Designing a nanobody against the antidote protein HigA

The target, a HigA family antidote protein from Pseudomonadota: MVKTHGNEFRPDYAVAPGEVLGEELEVRGMTQQELAKRTGLSPNYIVSVVQAKSSITPETALKFERTLGMPADYWLNLESEYQQALPWDYE

The starting nanobody: QVQLQESGGGLVEAGGSLRLSCLGSGLDISKWKFGWFRQAPGKEREFVASIVVSLGITNYADSVKGRFTISRDNAKNTVYLQMSSLKPEDTAVYYCAGTNRTIERVWGQGTQVTVSS

Predicted complex (target, then binder):
Amino acid sequence: MVKTHGNEFRPDYAVAPGEVLGEELEVRGMTQQELAKRTGLSPNYIVSVVQAKSSITPETALKFERTLGMPADYWLNLESEYQQALPWDYE
Amino acid sequence: QVQLQESGGGLVEAGGSLRLSCLGSGLDISKWKFGWFRQAPGKEREFVASIVVSLGITNYADSVKGRFTISRDNAKNTVYLQMSSLKPEDTAVYYCAGTNRTIERVWGQGTQVTVSS
């Protein structure tokens, strides 16, 4: 469940795009290796995205759209919401 | 080794303008979210503005919308806060803060902004 908030202090409910990608691959029965093959992205990069260690770029979002049928804007909005929810954690 | 250094604070008359700078050292700002926060004497620190540098996406507190603009210059590794139409209630110490997806967090030391009536 994705939750956005205008105060920049609610990270608990922001879903990393990689979590969504991982769930989508599971539902489709597609491996990360197969996704890498179909998108032309490196397997290491795909792993890093699934693990939330790398962002989804506009180029990647377009490749996910072509491969998975989910709009590039969908991926970019998830990335935006995730990064906007990153905690400041002053104390 | 990762540091943020604010500058550009000072004394300004109401209605005036001021630009704050936040210089990053030991980090690539294009991989971070940055924010400006402020704290007036006797008050809690409050959010002012933020920018997700790679995406150019900004957010503002209602109290500063239309008067303040956050921006970045990746070549100078610097985030800015352009303040216009300043009011005495904008008087505070302004802090720059950064965070990223590996949850590294850094805060600057603050720069004083004083708006006289």
């Amino acid at each position: 469940m994705v939750k956005t908030h205008g105060n920049e202090f609610r990270p608990d409910y922001a879903v990393a795009p990689g979590e969504v990608l991982g769930e989508e691959l599971e539902v489709r029965g597609m491996t990360q290796q197969e996704l890498a093959k179909r998108t032309g992205l490196s397997p290491n990069y795909i792993v890093s995205v699934v693990q939330a260690k790398s962002s989804i770029t506009p180029e990647t979002a377009l490749k996910f759209e072509r491969t998975l049928g989910m709009p590039a804007d969908y991926w970019l909005n998830l990335e935006s919401e995730y990064q906007q929810a990153l905690p400041w954690d002053y104390e | 080794q990762v540091q943020l250094q604010e500058s550009g604070g000072g004394l300004v008359e109401a209605g005036g303008s001021l630009r704050l700078s936040c210089l990053g050292s030991g980090l690539d700002i294009s991989k971070w979210k940055f924010g400006w926060f402020r704290q007036a004497p006797g008050k809690e620190r409050e959010f002012v503005a933020s920018i997700v540098v790679s995406l150019g996406i900004t957010n503002y507190a209602d109290s500063v919308k239309g008067r303040f603009t956050i921006s970045r210059d990746n070549a100078k590794n610097t985030v800015y806060l352009q303040m216009s139409s300043l009011k005495p209630e904008d008087t505070a110490v302004y802090y720059c803060a950064g965070t990223n997806r590996t949850i590294e967090r850094v805060w600057g030391q603050g720069t004083q902004v004083t708006v006289s009536s």

The site centres on a target helix bearing E79, S80, Q83 and Q84, and on the following loop, where W88 meets several nanobody side chains. Numbering runs sequentially along each chain, with no antibody scheme. Nothing here is measured; all structures and effects are predictions. Each variant is made from the template, the best design so far, and replaces it only by improving on it.

1. L55G/I103D changes a CDR2 leucine lying against target E79 and S80, and a CDR3 isoleucine touching target P87. This sequence is predicted to bind more loosely. No reliable pose emerges, but the loss of nonpolar contact is a plausible cause.

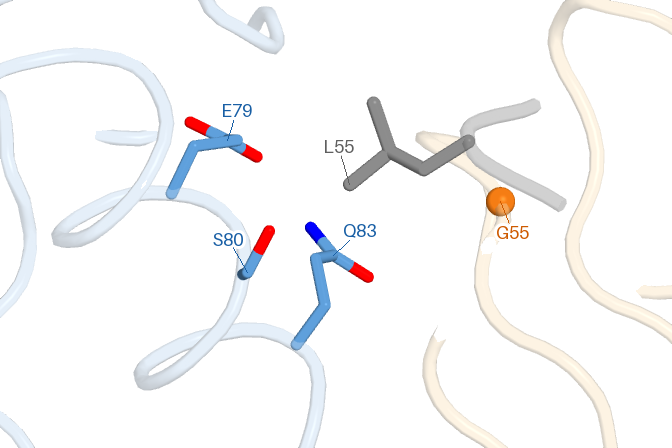
L55G beside target E79, S80 and Q83, with the old side chain gray, the new one orange and target residues blue. Here and below, any dashes link polar atoms that lie close in one sampled model; the text follows the consensus of the predictions, so the two can differ.

2. S54I/T99K alters a CDR2 serine grazing target Q83 and a CDR3 threonine that lies along target L86 to W88, hydrogen bonding to the P87 backbone. The pair compromises predicted affinity. The new contacts are uncertain, and neither mutation can be blamed alone.

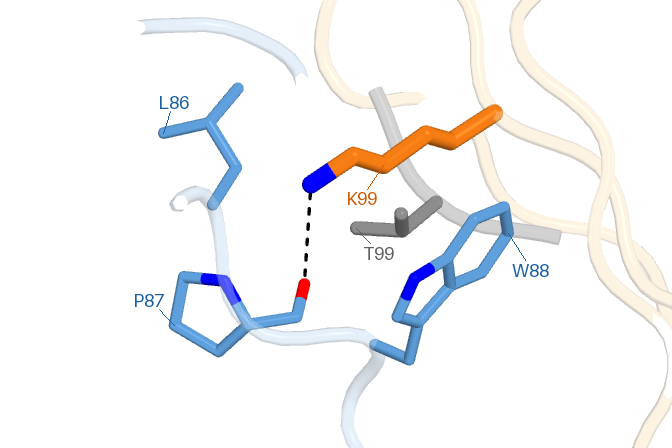
T99K beside target L86, P87 and W88.

3. K33T/F34M/N100I replaces a CDR1 lysine that pairs with target E8, touches W88 and hydrogen bonds to the backbone of Q83, Q84 and L86. Binder F34 and N100 only brush the target. Under these mutations, modelled affinity moves downward. The binder finds no clear placement, perhaps for want of the lysine's bonds.

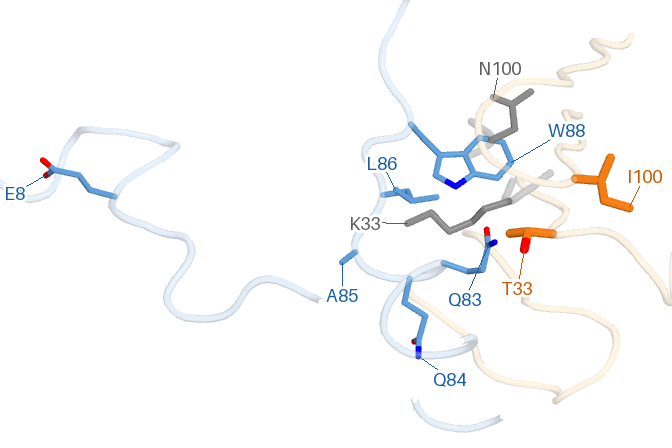
K33T and N100I with target E8, Q83, Q84, L86 and W88.

4. K33M/T102P exchanges the same lysine for methionine and puts proline at a CDR3 position with no steady target contact. The sequence is expected to bind more loosely. With no dependable pose, either the lost charge or a constrained loop could be responsible.

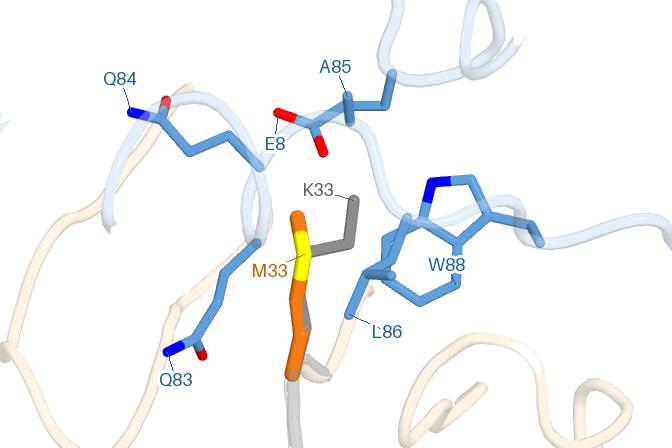
K33M overlaid on the template's pose, near target E8, Q84 and W88.

5. G35L/T99Y/R105V changes three neighbours of target W88: G35 grazes it, T99 rests on it, and R105 touches it while forming a salt bridge with target D89. The mutations compromise computed affinity. The pose is unresolved; crowding and the missing salt bridge are both candidate causes.

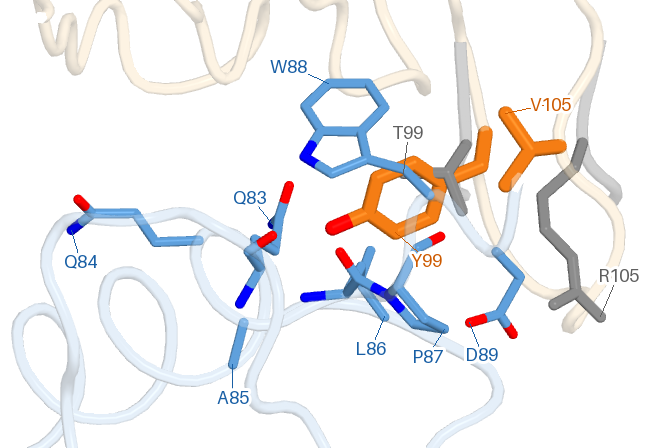
T99Y and R105V overlaid on the template's pose, along target Q83 to D89.

6. G35D/L55M/I57F puts a charge near target W88 and swaps two CDR2 residues that together cover target E79, S80 and Q84. Predicted affinity moves downward. No new contacts can be trusted, though burying a carboxylate beside tryptophan would probably be costly.

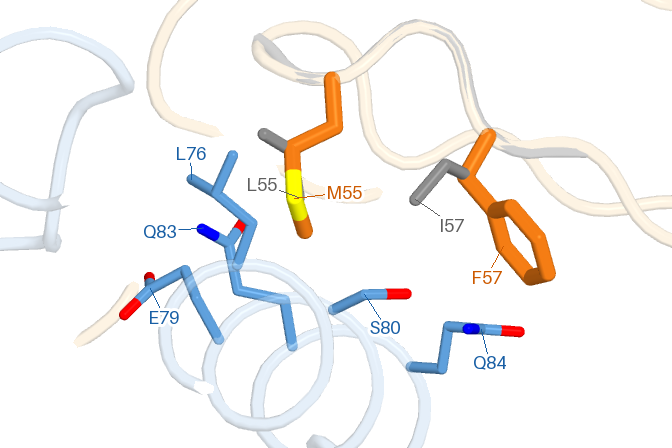
L55M and I57F overlaid on the template's pose, near target E79, S80 and Q84.

7. K33Y substitutes an aromatic ring for the lysine that bonds to target E8 and the end of the helix. The sequence is predicted to bind more loosely. It has no settled pose, suggesting that this template depends on the lysine's charge or slender shape.

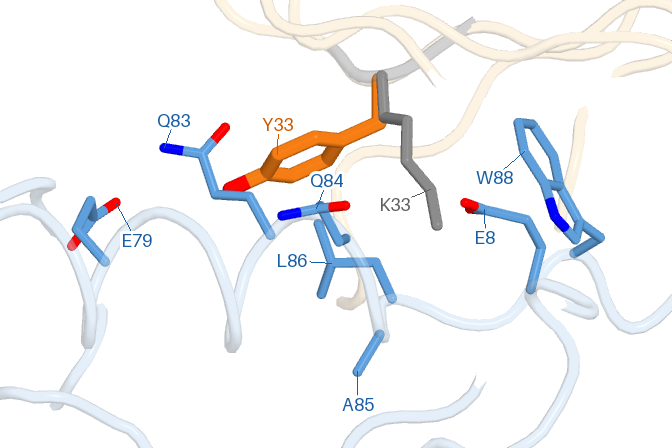
K33Y overlaid on the template's pose, near target E8, Q83, Q84 and W88.

8. N59D/A97P/I103L alters residues that respectively brush target E8 and Q84, touch W88 and touch P87. The mutations roughly spare predicted affinity and are not kept. Binder D59 has no steady partner, while P97 and L103 preserve the old packing, which may explain the tolerance.

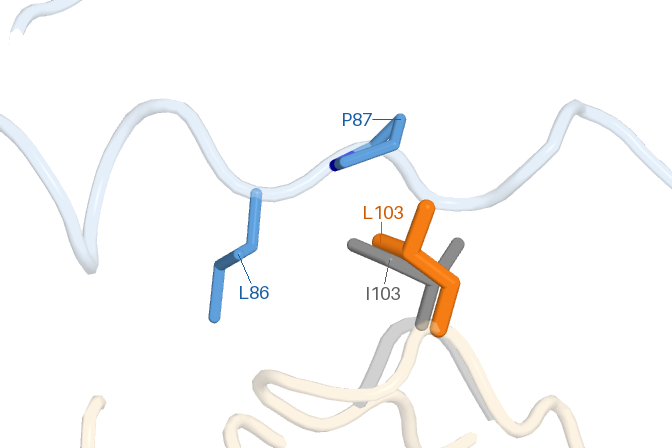
I103L beside target L86 and P87.

9. S30I/T99K changes a CDR1 serine without a steady target partner and the threonine bonded to target P87. Computed affinity moves downward, and the pose is unclear. Suspicion falls on T99K, shared with variant 2, since it may put a second positive charge near binder K33.

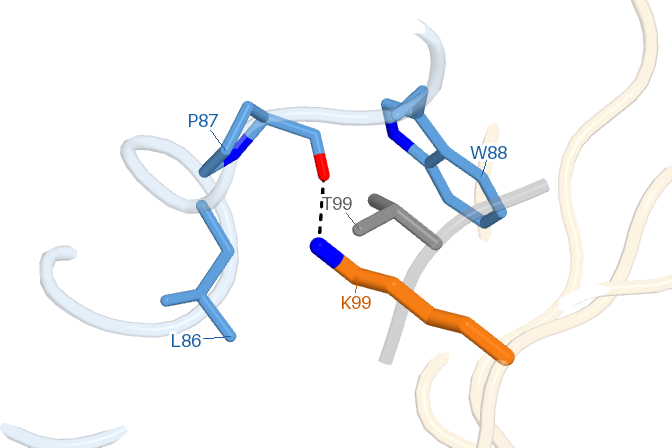
T99K with target L86, P87 and W88.

10. I57T puts a smaller, polar residue where isoleucine leans on target S80 and Q84. The sequence is predicted to bind about as tightly, so the template stays. Threonine only skims those residues, implying that this packing contributes little.

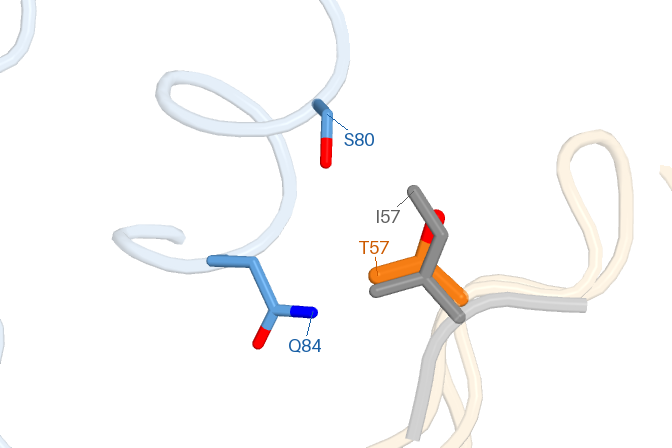
I57T beside target S80 and Q84.

11. T102P, now alone, replaces the CDR3 threonine that lacks a steady target contact. The mutation compromises predicted affinity and leaves no reliable pose. Contacts do not explain this, though proline may restrict the loop unfavorably in this template. Variant 4 therefore says little about K33M.

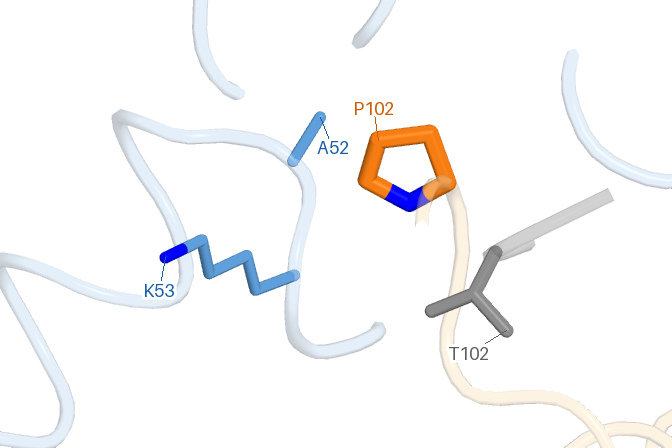
T102P near target A52 and K53.

12. S50G/A97L/R101D changes two residues touching target W88, plus an arginine that pairs with target E79, bonds to the A52 backbone and lies against target S54, S55 and Y82. Modelled affinity moves downward. The placement is uncertain, but an aspartate facing target E79 would likely be repelled.

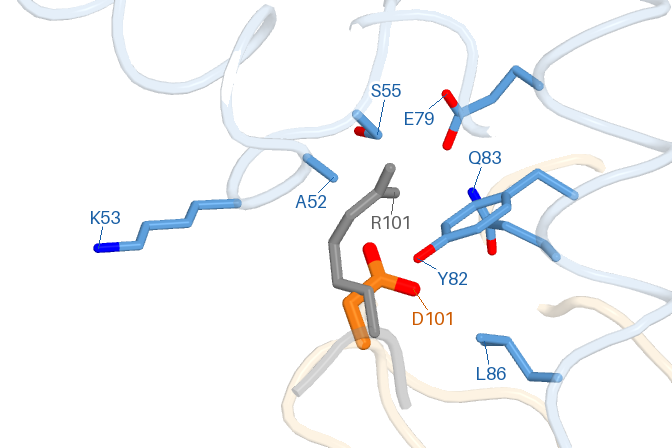
R101D overlaid on the template's pose, near target A52, S55, E79 and Y82.

13. K33M/T99K removes the lysine bonded to target E8, Q83, Q84 and L86, and installs one in place of the threonine on target P87. The sequence is predicted to bind more tightly and becomes the template. Binder K99 takes over the backbone bonds to target Q83, Q84 and L86, while M33 packs against Q83, Q84 and W88. The E8 salt bridge goes, but binder L55 gains target P58 and binder R105 bonds to the target P87 backbone. Exposed carbonyls at a helix end suit an ammonium group, and there is probably room for only one, which would explain why T99K fares poorly while K33 remains.

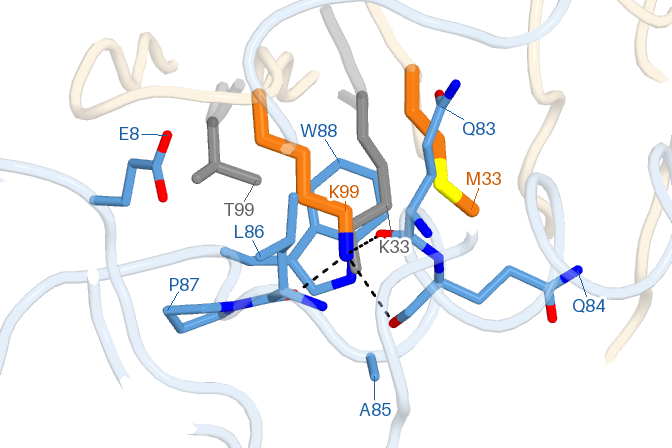
K33M and T99K with target E8 and Q83 to W88.

14. I103R replaces an isoleucine that now rests on target Y90 and bonds to it through its own backbone. The mutation largely spares predicted affinity and is not kept. Arginine retains the packing without the bond. Binder R101 gains target K53, while R105 and W107 lose contacts with the target loop, with little apparent net effect.

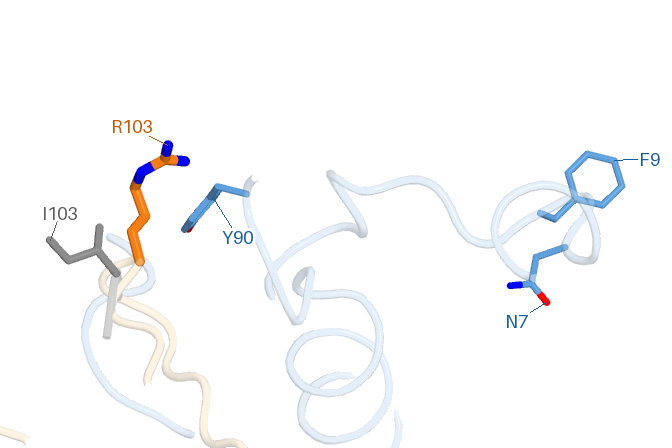
I103R near target N7, F9 and Y90.

15. G35N adds a side chain where glycine lightly touches target W88. Under G35N, predicted affinity moves sharply downward. No convincing pose remains, and the likeliest reading is that the tryptophan needs the space glycine leaves.

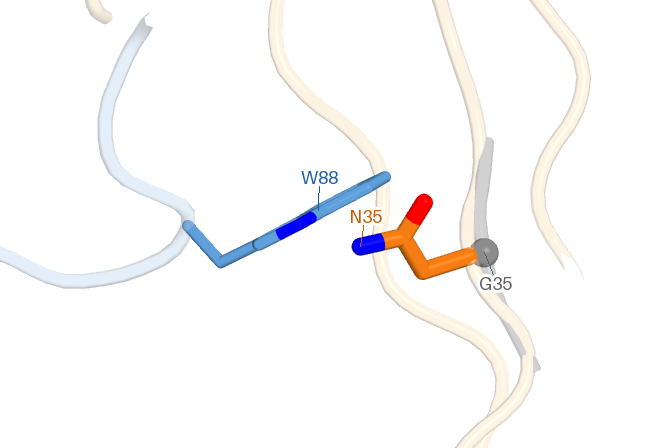
G35N overlaid on the template's pose, beside target W88.

16. G35I/V52Y/A97F enlarges binder G35 and A97, both beside target W88, and a valine skimming target S80, Q83 and Q84. The sequence is predicted to bind far more loosely. Its pose is undetermined, but crowding of the tryptophan would fit every variant that replaces G35.

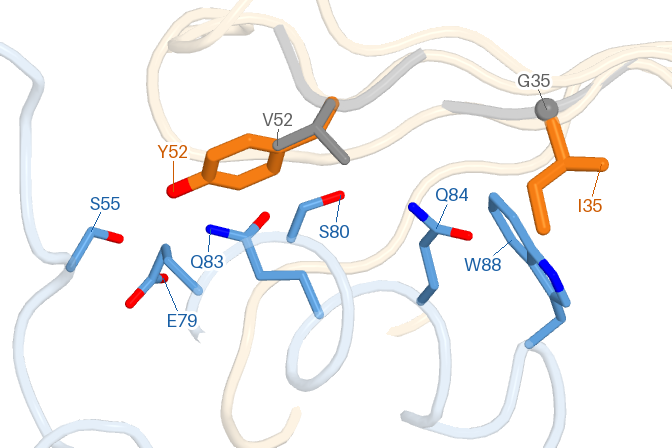
V52Y and G35I overlaid on the template's pose, near target S80, Q83, Q84 and W88.

17. T102P returns on the M33/K99 template, where the threonine grazes target Y90. The mutation boosts predicted affinity and is carried forward. The proline's backbone hydrogen bonds to Y90, and binder R101 trades its bond to target A52 for contact with K53. Given variant 11, proline probably helps only when the surrounding loop already favors a compatible shape.

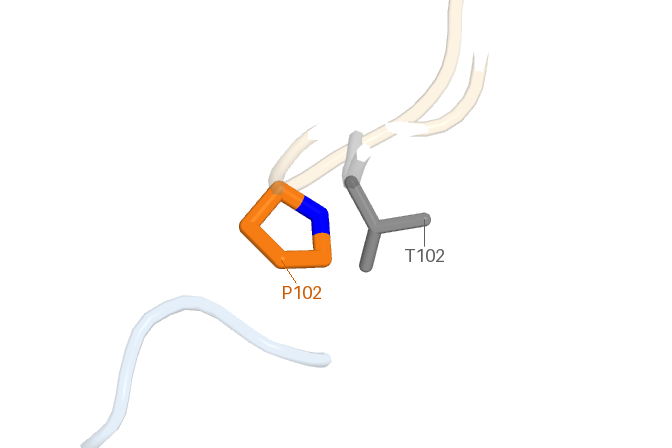
T102P, with no target residue close enough to be drawn.

18. R105Q removes an arginine that lies against target P87, W88 and Y90, bonding to Y90 and the P87 backbone. Computed affinity moves steeply downward. Glutamine touches target W88 and D89 and bonds to the D89 backbone, while binder W107 loses its bond to the target W88 backbone. Losing a positive charge beside an acidic residue may outweigh the new contacts.

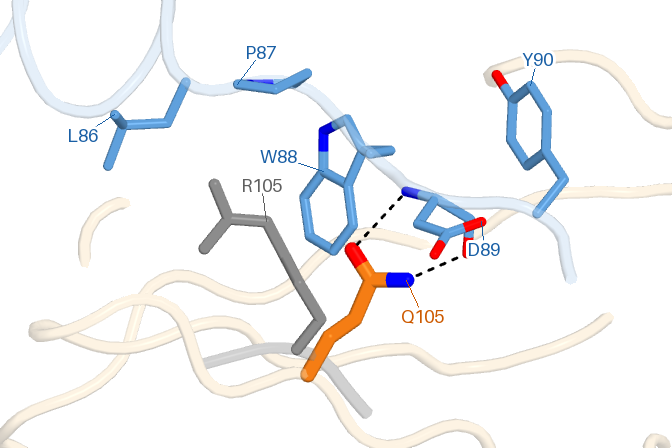
R105Q along target L86 to Y90.

19. V52I/S54I/R105K changes two CDR2 residues that only skim the target helix, and the same arginine on target P87, W88 and Y90. The sequence is predicted to bind more tightly and becomes the template. Binder I52 packs against target S80 and Q83, I54 reaches target T57, and K105 lies against target D89. Fuller packing with the charge retained is a plausible reason, although no mutation is isolated.

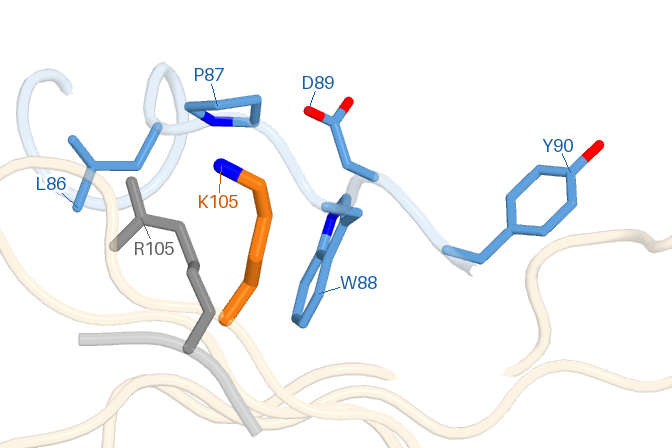
R105K along target L86 to Y90.

The best design is variant 19, carrying K33M/V52I/S54I/T99K/T102P/R105K: QVQLQESGGGLVEAGGSLRLSCLGSGLDISKWMFGWFRQAPGKEREFVASIIVILGITNYADSVKGRFTISRDNAKNTVYLQMSSLKPEDTAVYYCAGKNRPIEKVWGQGTQVTVSS

It is predicted to bind far better than the start, with moderate confidence in the modelled interface.

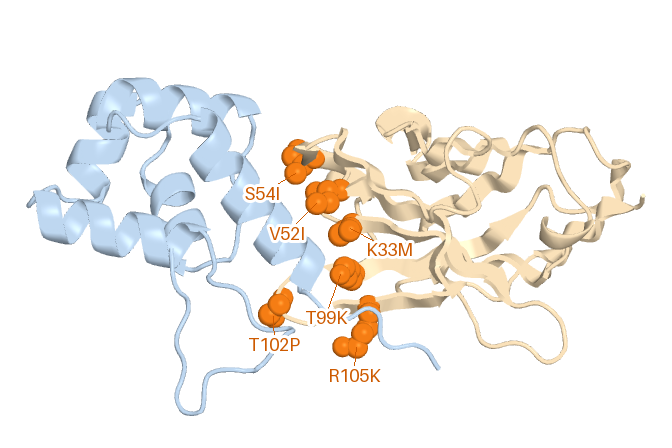
The final complex, with the target pale blue, the binder pale orange and side chains that differ from the start as orange spheres.

The predictions favor a binder that leaves room for target W88, lining its pocket with M33, F37, A97 and W107 and keeping glycine at 35. They favor one lysine bonding to the backbone of target Q83, Q84 and L86, best placed at 99 with methionine at 33. Positive residues appear to suit binder 101, opposite target E79, and 105, beside target D89. Aliphatic residues at binder 52, 54 and 55 cover the helix and target T57 and P58, while 57 and 103 are more forgiving. The changes to avoid are side chains at 35, lysine at both 33 and 99 or at neither, glutamine at 105, and proline at 102 without the M33/K99 pair.